Engineer: The site on 5-carboxymethyl-2-hydroxymuconate isomerase mixes small hydrophobic side chains with polar groups, along a helix and nearby loops. A binder has to cover the greasy parts without stripping water from polar atoms that it cannot pair with.

The target sequence is: MPHIVVESTAGLLSRLDFMQIMHTIHIDLAATGHAQLGDFKSRVHACHAALAGNDPHAEFVIARLITTNPRPREVQRQMAQIIHDRLVAAINAFDSPFWWQCCVFIESAERSSYLKTDSRQQSGLTFNAAPIS

The starting binder, a 72-residue minibinder with three helices, is: SEAREDLIAALEKGIENLRALIDYYENGSGDYYRYYYYYYEYYSEEENRRYTLRILRRNLEYFLELLAEARQ

The two are predicted to dock like this:
Amino acid sequence: MPHIVVESTAGLLSRLDFMQIMHTIHIDLAATGHAQLGDFKSRVHACHAALAGNDPHAEFVIARLITTNPRPREVQRQMAQIIHDRLVAAINAFDSPFWWQCCVFIESAERSSYLKTDSRQQSGLTFNAAPIS
Amino acid sequence: SEAREDLIAALEKGIENLRALIDYYENGSGDYYRYYYYYYEYYSEEENRRYTLRILRRNLEYFLELLAEARQ
């Protein structure tokens, strides 16, 4: 069930291939064994207006990793580090001419506060040991 | 392409990691730390190990399929 919500300023958004970044993030996260590849949902939003300090030319990307499964803090930190490192590597690939920042938040929500419907599972299929996600 | 090559590299590294983890959980049952698989406090250590292996094996299958597609 992990959600990755990204907000990006316009300059970074126009220079980064976020579909590729999200795809490789999902692969790297699934490779840790802490969630199934198909459980990840990621999206990126453009900031309509943004400001870092008093620099109107500064750029930033903010990612929120939102989970409901009880995982040790070390695991949540590892997942957030994977997201962070992929974003930073992508930004570093083009030698940015501006001040930029990459921020990643780790957010946990109570499982009882999360509802999901998956159309592939509404067809009456039963799984022997459903993961908590 | 650069995107395709990056995807292949990520999948190859991921397959390596998944195989190492599968070997660890198959050959070291009883010695595992709970930090490497989804933790069910009321499940036995063997149940948690089996669940983790199922996730790892499913991800490995997906990576192998994706890698084969990316190399075409």
């Amino acid at each position: 069930m992990p959600h990755i919500v990204v907000e990006s300023t316009a300059g970074l958004l126009s220079r980064l291939d976020f579909m590729q970044i999200m795809h490789t993030i999902h692969i790297d996260l699934a490779a840790t064994g802490h969630a199934q590849l198909g459980d990840f949902k990621s999206r990126v939003h453009a900031c309509h207006a943004a400001l870092a300090g008093n620099d109107p030319h500064a750029e930033f990307v903010i990612a929120r990793l939102i989970t409901t499964n009880p995982r040790p803090r070390e695991v949540q930190r590892q997942m957030a580090q994977i997201i962070h490192d992929r974003l930073v590597a992508a930004i570093n690939a083009f030698d940015s001419p501006f001040w930029w920042q990459c921020c990643v938040f780790i957010e946990s929500a109570e499982r009882s506060s999360y509802l999901k419907t998956d159309s592939r599972q509404q067809s009456g299929l039963t799984f022997n040991a459903a993961p908590i996600s | 392409s650069e995107a395709r090559e990056d995807l292949i590299a990520a999948l190859e590294k991921g397959i390596e990691n998944l195989r190492a983890l599968i070997d660890y959980y198959e050959n070291g049952s009883g010695d595992y730390y709970r930090y490497y698989y989804y933790y069910y406090e009321y499940y036995s250590e063997e149940e948690n190990r089996r669940y983790t292996l199922r996730i790892l094996r499913r991800n490995l299958e997906y990576f192998l399929e994706l890698l084969a597609e990316a190399r075409q």

Analyst: All structures and binding outcomes here are computer predictions, based on a model's view of the interface rather than on measurement. Each mutant is compared with the parent sequence, the best design up to that point.

Engineer: What does A10K do, in the binder's first helix?

Analyst: Predicted binding is much weaker, so the edit is dropped. Ala10 only grazes the target's Thr24, Ile27, Asp28 and Arg86, and with lysine the model finds no convincing placement for the binder. A long, positive side chain may be hard to fit near Arg86, even with Asp28 on offer.

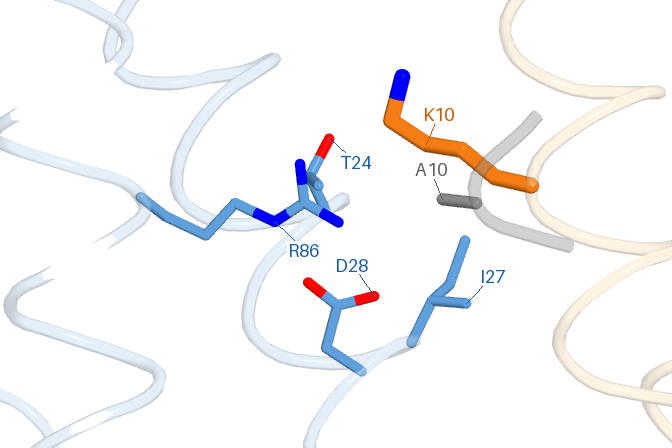
A10K beside target Thr24, Ile27, Asp28 and Arg86, with the old side chain in gray, the new one in orange and target residues in blue. Each close-up shows one of several predicted models, with close polar atoms joined by dashes; the text goes by what most predictions agree on, which may be fewer bonds.

Engineer: And A3Y, near the start of that helix?

Analyst: It ranks about level, and Ala3 stays. Alanine rests on the target's Gln20 and hydrogen-bonds to it through the backbone. Tyrosine lies against target Met19 and Gln20 and bonds to His23, while binder Asp6 bonds to Gln20 and Ala10 settles on Thr24. These extra contacts bring no predicted benefit.

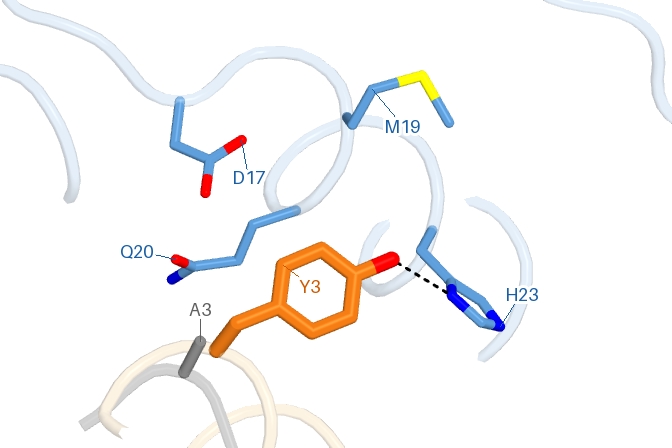
A3Y with target Met19, Gln20 and His23.

Engineer: What about Y35Q, in the second helix?

Analyst: Predicted binding is essentially unchanged, and the parent sequence stands. Tyr35 skims the target's His34, Pro72, Glu74 and Val75, whereas glutamine makes no lasting contact. Binder Ile55 picks up target Gly33. The ring seems to contribute little.

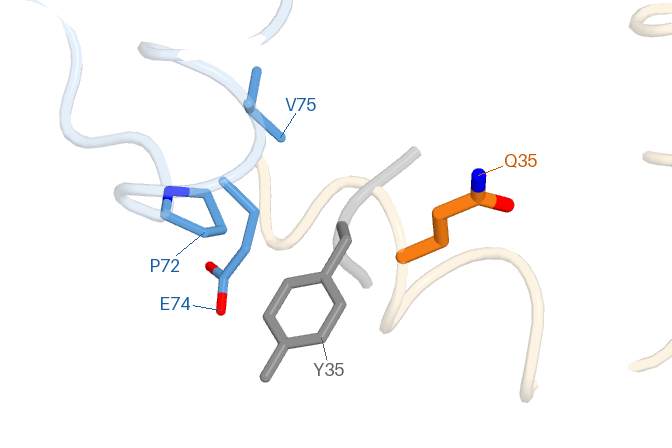
Y35Q with target Pro72, Glu74 and Val75.

Engineer: How does A10I fare?

Analyst: The mutant ranks lower and is set aside. Isoleucine packs against the target's Thr24 and Ile27, which alanine only brushes, but the binder shifts and its Ala3 loses both the hydrogen bond and the packing with Gln20. A rigid, branched hydrophobe may fit poorly here, and it offers nothing polar to target Asp28.

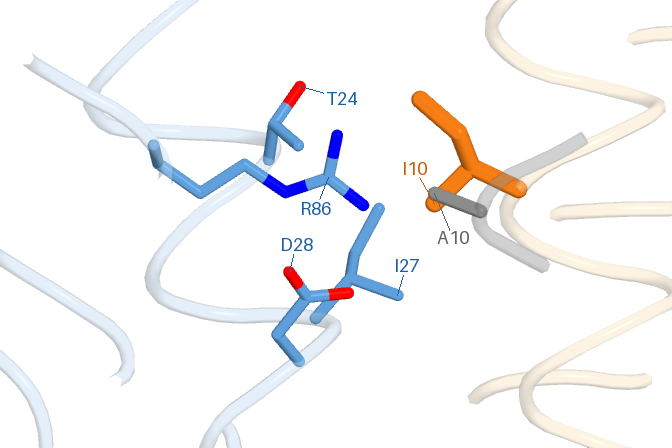
A10I with target Thr24, Ile27, Asp28 and Arg86.

Engineer: What happens with Y51F, in the third helix?

Analyst: The predicted effect is neutral, so tyrosine remains. Tyr51 sits against Pro131 in the target's C-terminal tail. Phenylalanine, lacking the hydroxyl, holds no consistent contact, while binder Ile55 gains one with Gly33. The Pro131 contact appears dispensable.

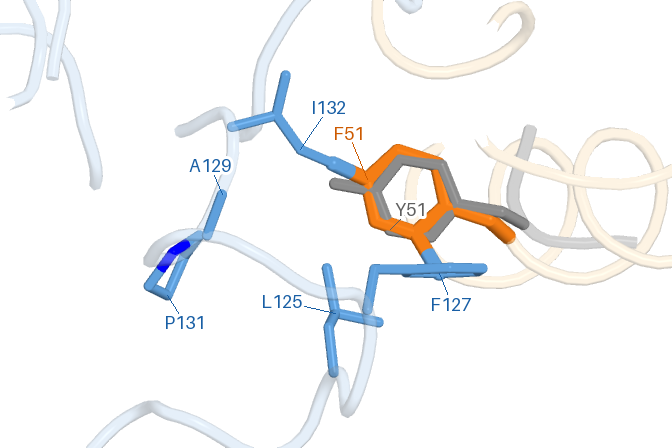
Y51F with target Ala129, Pro131 and Ile132.

Engineer: And L21Y, in the first helix?

Analyst: By the model, it is far less likely to bind, and it is discarded. Leu21 lightly touches the target's Ala31 and Thr32, and tyrosine leaves the complex with no reliable arrangement. The ring may crowd the interface or disturb the binder's own helix packing, but the contacts cannot tell us which.

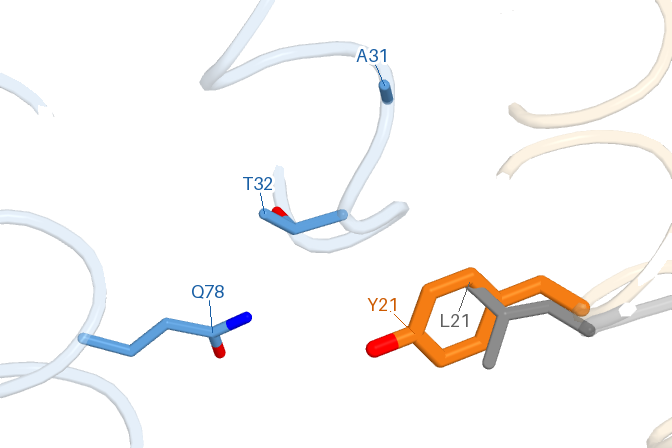
L21Y with target Ala31, Thr32 and Gln78.

Engineer: What comes of R54Y, in the third helix?

Analyst: The ranking hardly moves, and Arg54 is retained. Arginine just reaches the target's Ala129. Tyrosine lies against Ala129 and Pro131, and binder Arg50 gains a hydrogen bond to Ser133. Aromatic rings often pair well with proline, but holding more of this tail seems to add little.

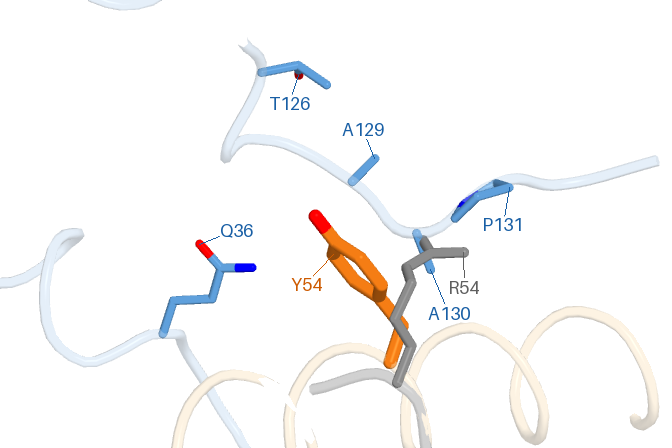
R54Y with target Ala129, Ala130 and Pro131.

Engineer: What about T52Q, in the same helix?

Analyst: Predicted binding is stronger, and this mutant becomes the parent sequence. Thr52 has no stable contact with the target, whereas glutamine hydrogen-bonds to the backbone of target Gly33. The longer side chain probably bridges a gap that threonine cannot, and an amide is a natural partner for exposed loop backbone.

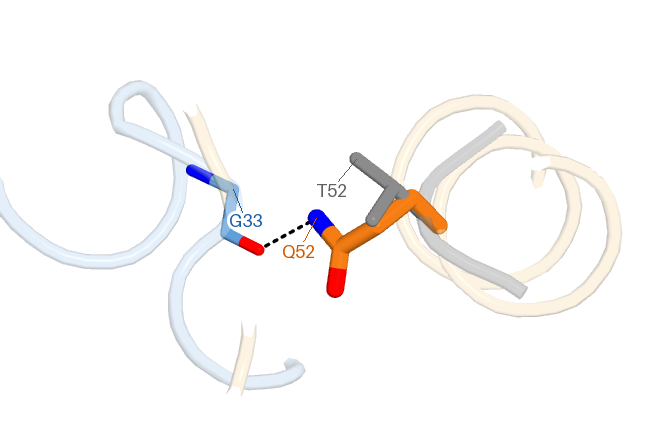
T52Q with target Gly33.

Engineer: With Gln52 in place, what does A10Q do?

Analyst: It ranks higher, so Gln10 is carried forward too. Where alanine makes only glancing contact, glutamine packs on the target's Thr24 and Ile27 and hydrogen-bonds to Asp28 and the Thr24 backbone. Binder Ile55 gains packing on Ala35 and Asn59 on Ala30, although Ala3 loses its bond to Gln20. Isoleucine reaches Thr24 and Ile27 as well, and lysine is also long, so the likely advantage is the neutral amide, which pairs with polar atoms without bringing positive charge near Arg86.

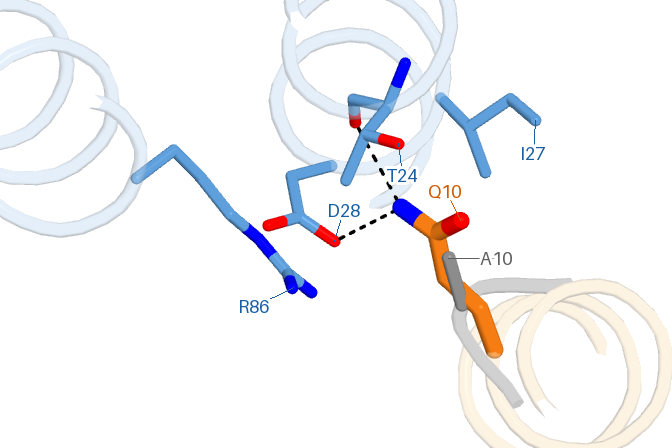
A10Q with target Thr24, Ile27, Asp28 and Arg86.

Engineer: And G28E, in the loop after the binder's first helix?

Analyst: There is no real change in predicted binding, and Gly28 stays. Neither residue engages the target, so the added charge presumably points into solvent.

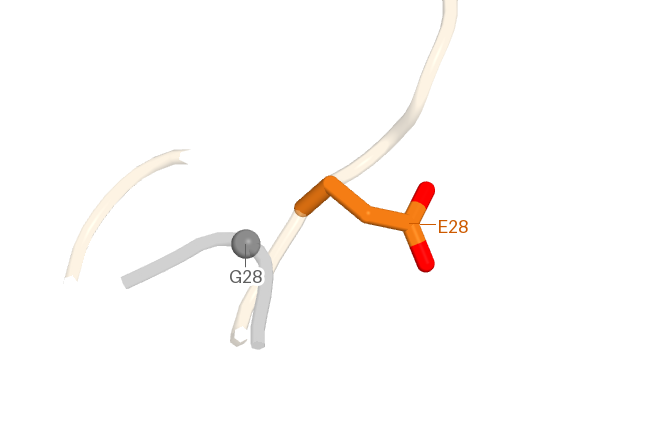
G28E, with no target residue close enough to draw.

Engineer: How does Y62D fare, in the third helix?

Analyst: The predicted effect is positive, and Asp62 joins Gln10 and Gln52 in the parent sequence. Aspartate packs on the target's Leu37, as tyrosine does, and binder Tyr51 gains a contact with Ile132. The contacts do not really explain the gain. Less bulk may help, or the negative charge may suit nearby target Arg120, though no salt bridge is predicted.

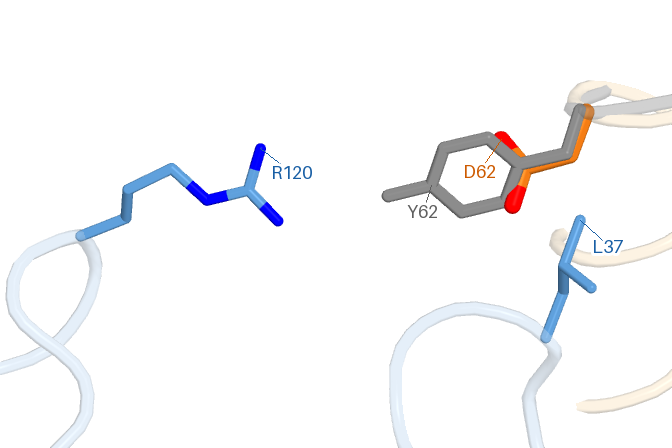
Y62D with target Leu37 and Arg120.

Engineer: What about G14A, in the first helix?

Analyst: Predicted binding is weaker, so glycine is kept. Gly14 grazes the target's Ala31, and alanine grazes both Ile27 and Ala31 without packing firmly. Binder Tyr37 also loses target Pro72. Alanine usually stabilizes a helix, but even a methyl group may hinder the close approach of these two helices.

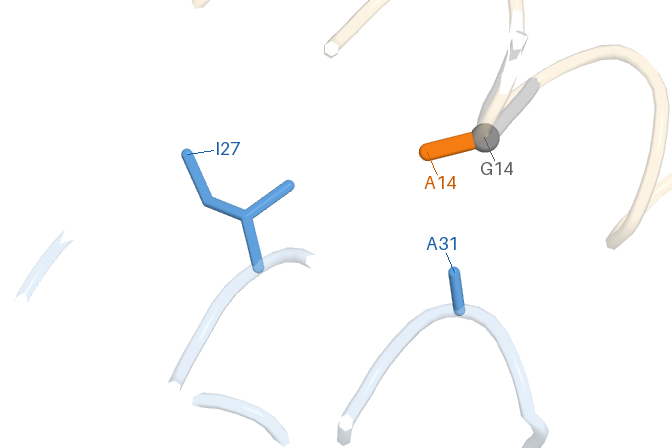
G14A with target Ile27 and Ala31.

Engineer: What does N59F do, in the third helix?

Analyst: It ranks far lower and is not taken up. Asn59 hydrogen-bonds to the backbone of the target's Ala30, Ala35 and Leu37 while resting against Ala30 and Gln36. With phenylalanine, the model cannot place the binder with confidence. The ring cannot supply those bonds and is probably too large for the space.

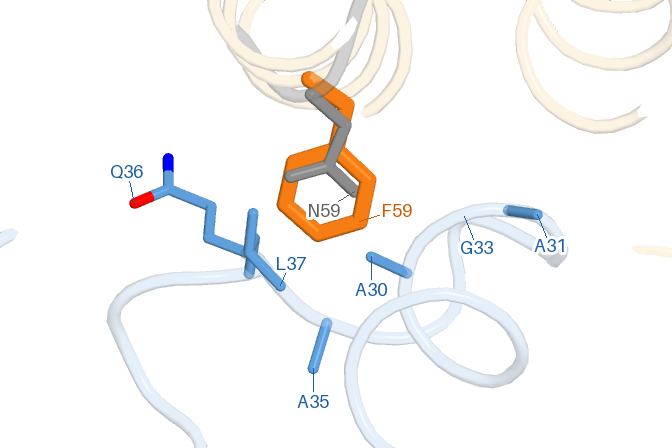
N59F laid onto the parent sequence's pose, with target Ala30, Ala35, Gln36 and Leu37.

Engineer: And Y36F, in the second helix?

Analyst: The model finds it about as likely to bind, so Tyr36 remains. Neither ring has a persistent target contact. The binder's position shifts, which the contacts do not explain, but the hydroxyl appears unimportant to predicted binding.

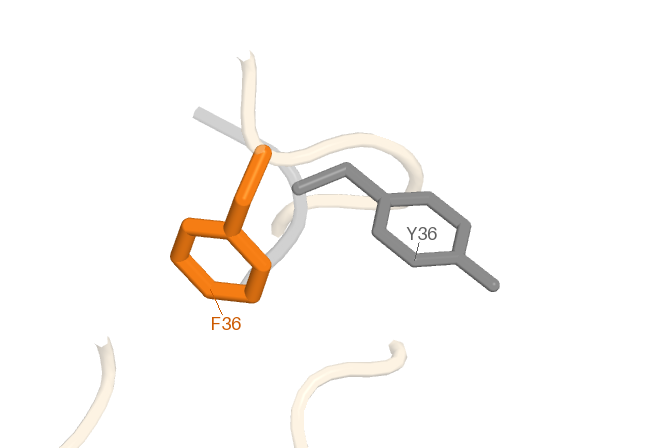
Y36F, with no target residue close enough to draw.

Engineer: What happens with D6E, in the first helix?

Analyst: The predicted effect is negligible, and Asp6 stays. Neither acid holds on to the target. Elsewhere, binder Tyr39 gains target Pro70, while Tyr37 loses Pro72 and Tyr51 loses Ile132. These outer contacts can apparently be exchanged at little cost.

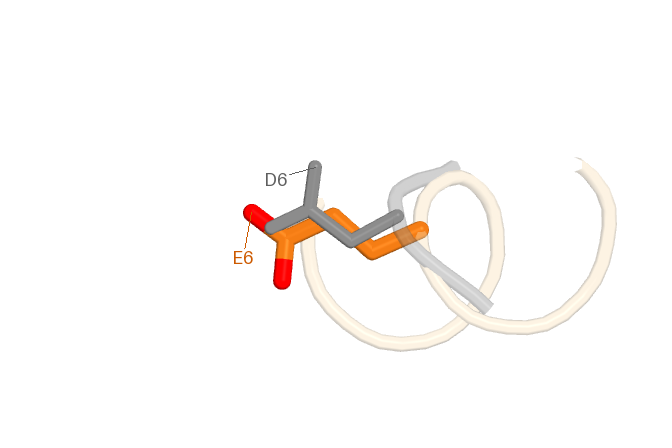
D6E, with no target residue close enough to draw.

Engineer: How about Y33M, in the second helix?

Analyst: It ranks alongside the parent sequence and does not replace it. Tyr33 only brushes the target's Pro72, and the flexible methionine makes no regular contact. There seems to be little here to lose.

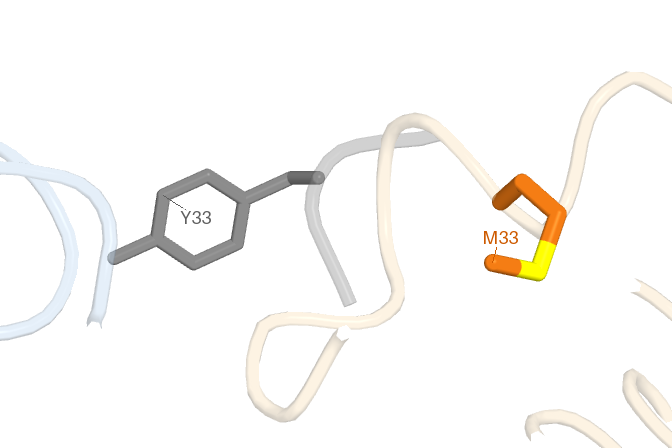
Y33M, with the earlier binder laid onto the new pose and no target residue close enough to draw.

Engineer: And L56M, in the third helix?

Analyst: Predicted binding holds about steady, and leucine is retained. Methionine turns a faint touch on the target's Gly33 into packing, while binder Tyr51 loses Ile132. Either hydrophobic side chain seems acceptable beside this loop.

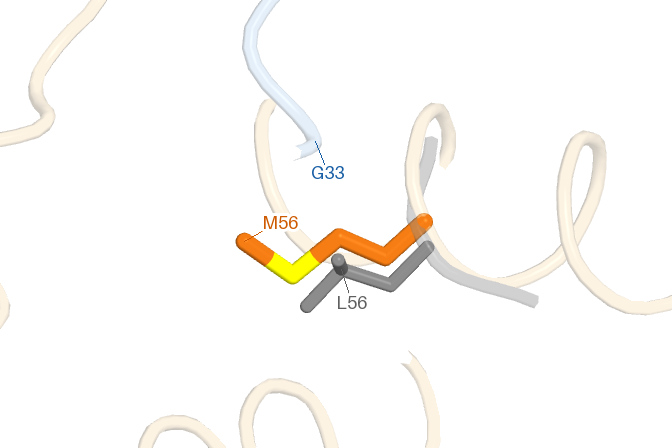
L56M with target Gly33.

Engineer: What does Y33H do?

Analyst: The ranking is much the same, so Tyr33 stays. Histidine gives up the light touch on target Pro72, and binder Tyr37 loses its packing there too. Together with the methionine mutant, this suggests that position 33 tolerates quite different chemistry.

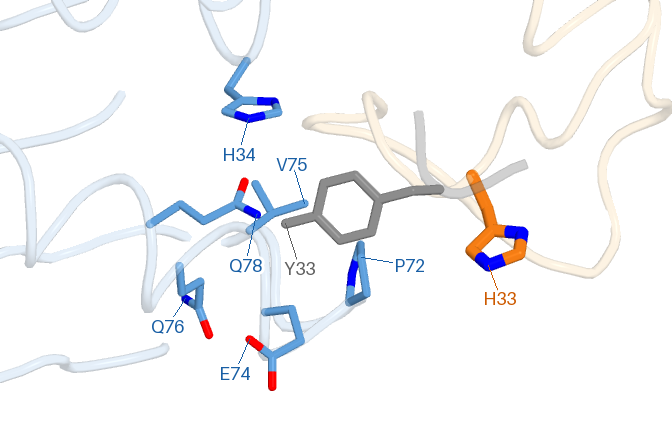
Y33H with target His34, Pro72, Glu74 and Val75.

Engineer: What about N59L?

Analyst: The predicted effect is strongly negative, and Asn59 is kept. Leucine packs against the target's Ala30, Gly33, Gln36 and Leu37, but asparagine's backbone bonds are gone and the binder shifts. Its Tyr35 gains Pro72, and Tyr37 leaves Pro72 to pack on Ala35 and bond to Asp39. Binder Ile55 loses Ala35, and Phe63 loses Leu37. Leucine is close to asparagine in size, so the likely problem it shares with phenylalanine is covering backbone polar groups without pairing with them.

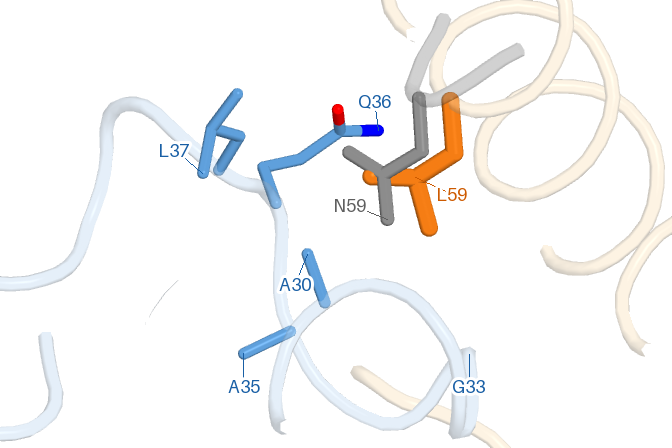
N59L with target Ala30, Gly33, Ala35, Gln36 and Leu37.

Engineer: Which design comes out best overall?

Analyst: The one carrying T52Q, A10Q and Y62D. It ranks far higher than the starting binder, and its interface is predicted with confidence.

Its sequence is: SEAREDLIAQLEKGIENLRALIDYYENGSGDYYRYYYYYYEYYSEEENRRYQLRILRRNLEDFLELLAEARQ

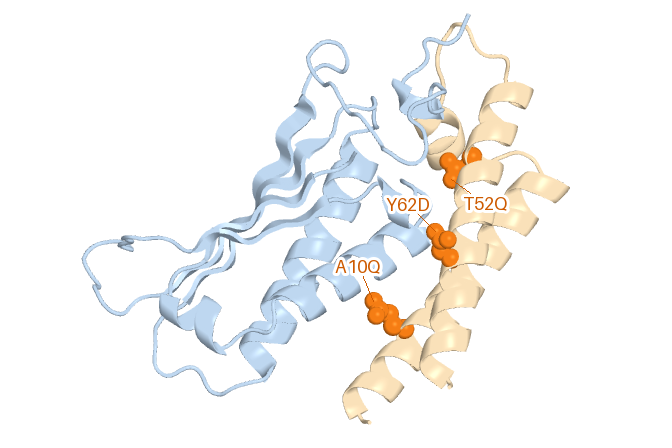
The final complex, with the target in pale blue, the binder in pale orange and the side chains that differ from the start as orange spheres.

Engineer: So what does this target want from a binder?

Analyst: The predictions favor neutral amides placed around a hydrophobic patch. Binder Asn59 pairs with the target's backbone at Ala30, Ala35 and Leu37, and Gln52 reaches the backbone of Gly33. Gln10 combines packing on Thr24 and Ile27 with hydrogen bonds to Thr24 and Asp28.

For nonpolar cover, binder Leu11 meets target Ile27, Leu18 meets Ala31, Ile55 lies on Ala35 and Gln36, and Phe63 spans Ile27, Ala30, Ala31 and Leu37. None of these is edited, so their role is inferred from contacts alone. The model also prefers glycine to alanine at binder position 14 and, for less clear reasons, aspartate to tyrosine at 62.

The predictions argue against hydrophobic replacements for Asn59, lysine or isoleucine at position 10, and tyrosine at 21. They give little reward for extra contacts with the target's C-terminal tail or for the edits tried in the binder's second helix. What they favor most consistently is a side chain whose length and hydrogen-bonding groups match the target's helix and the loop that follows it.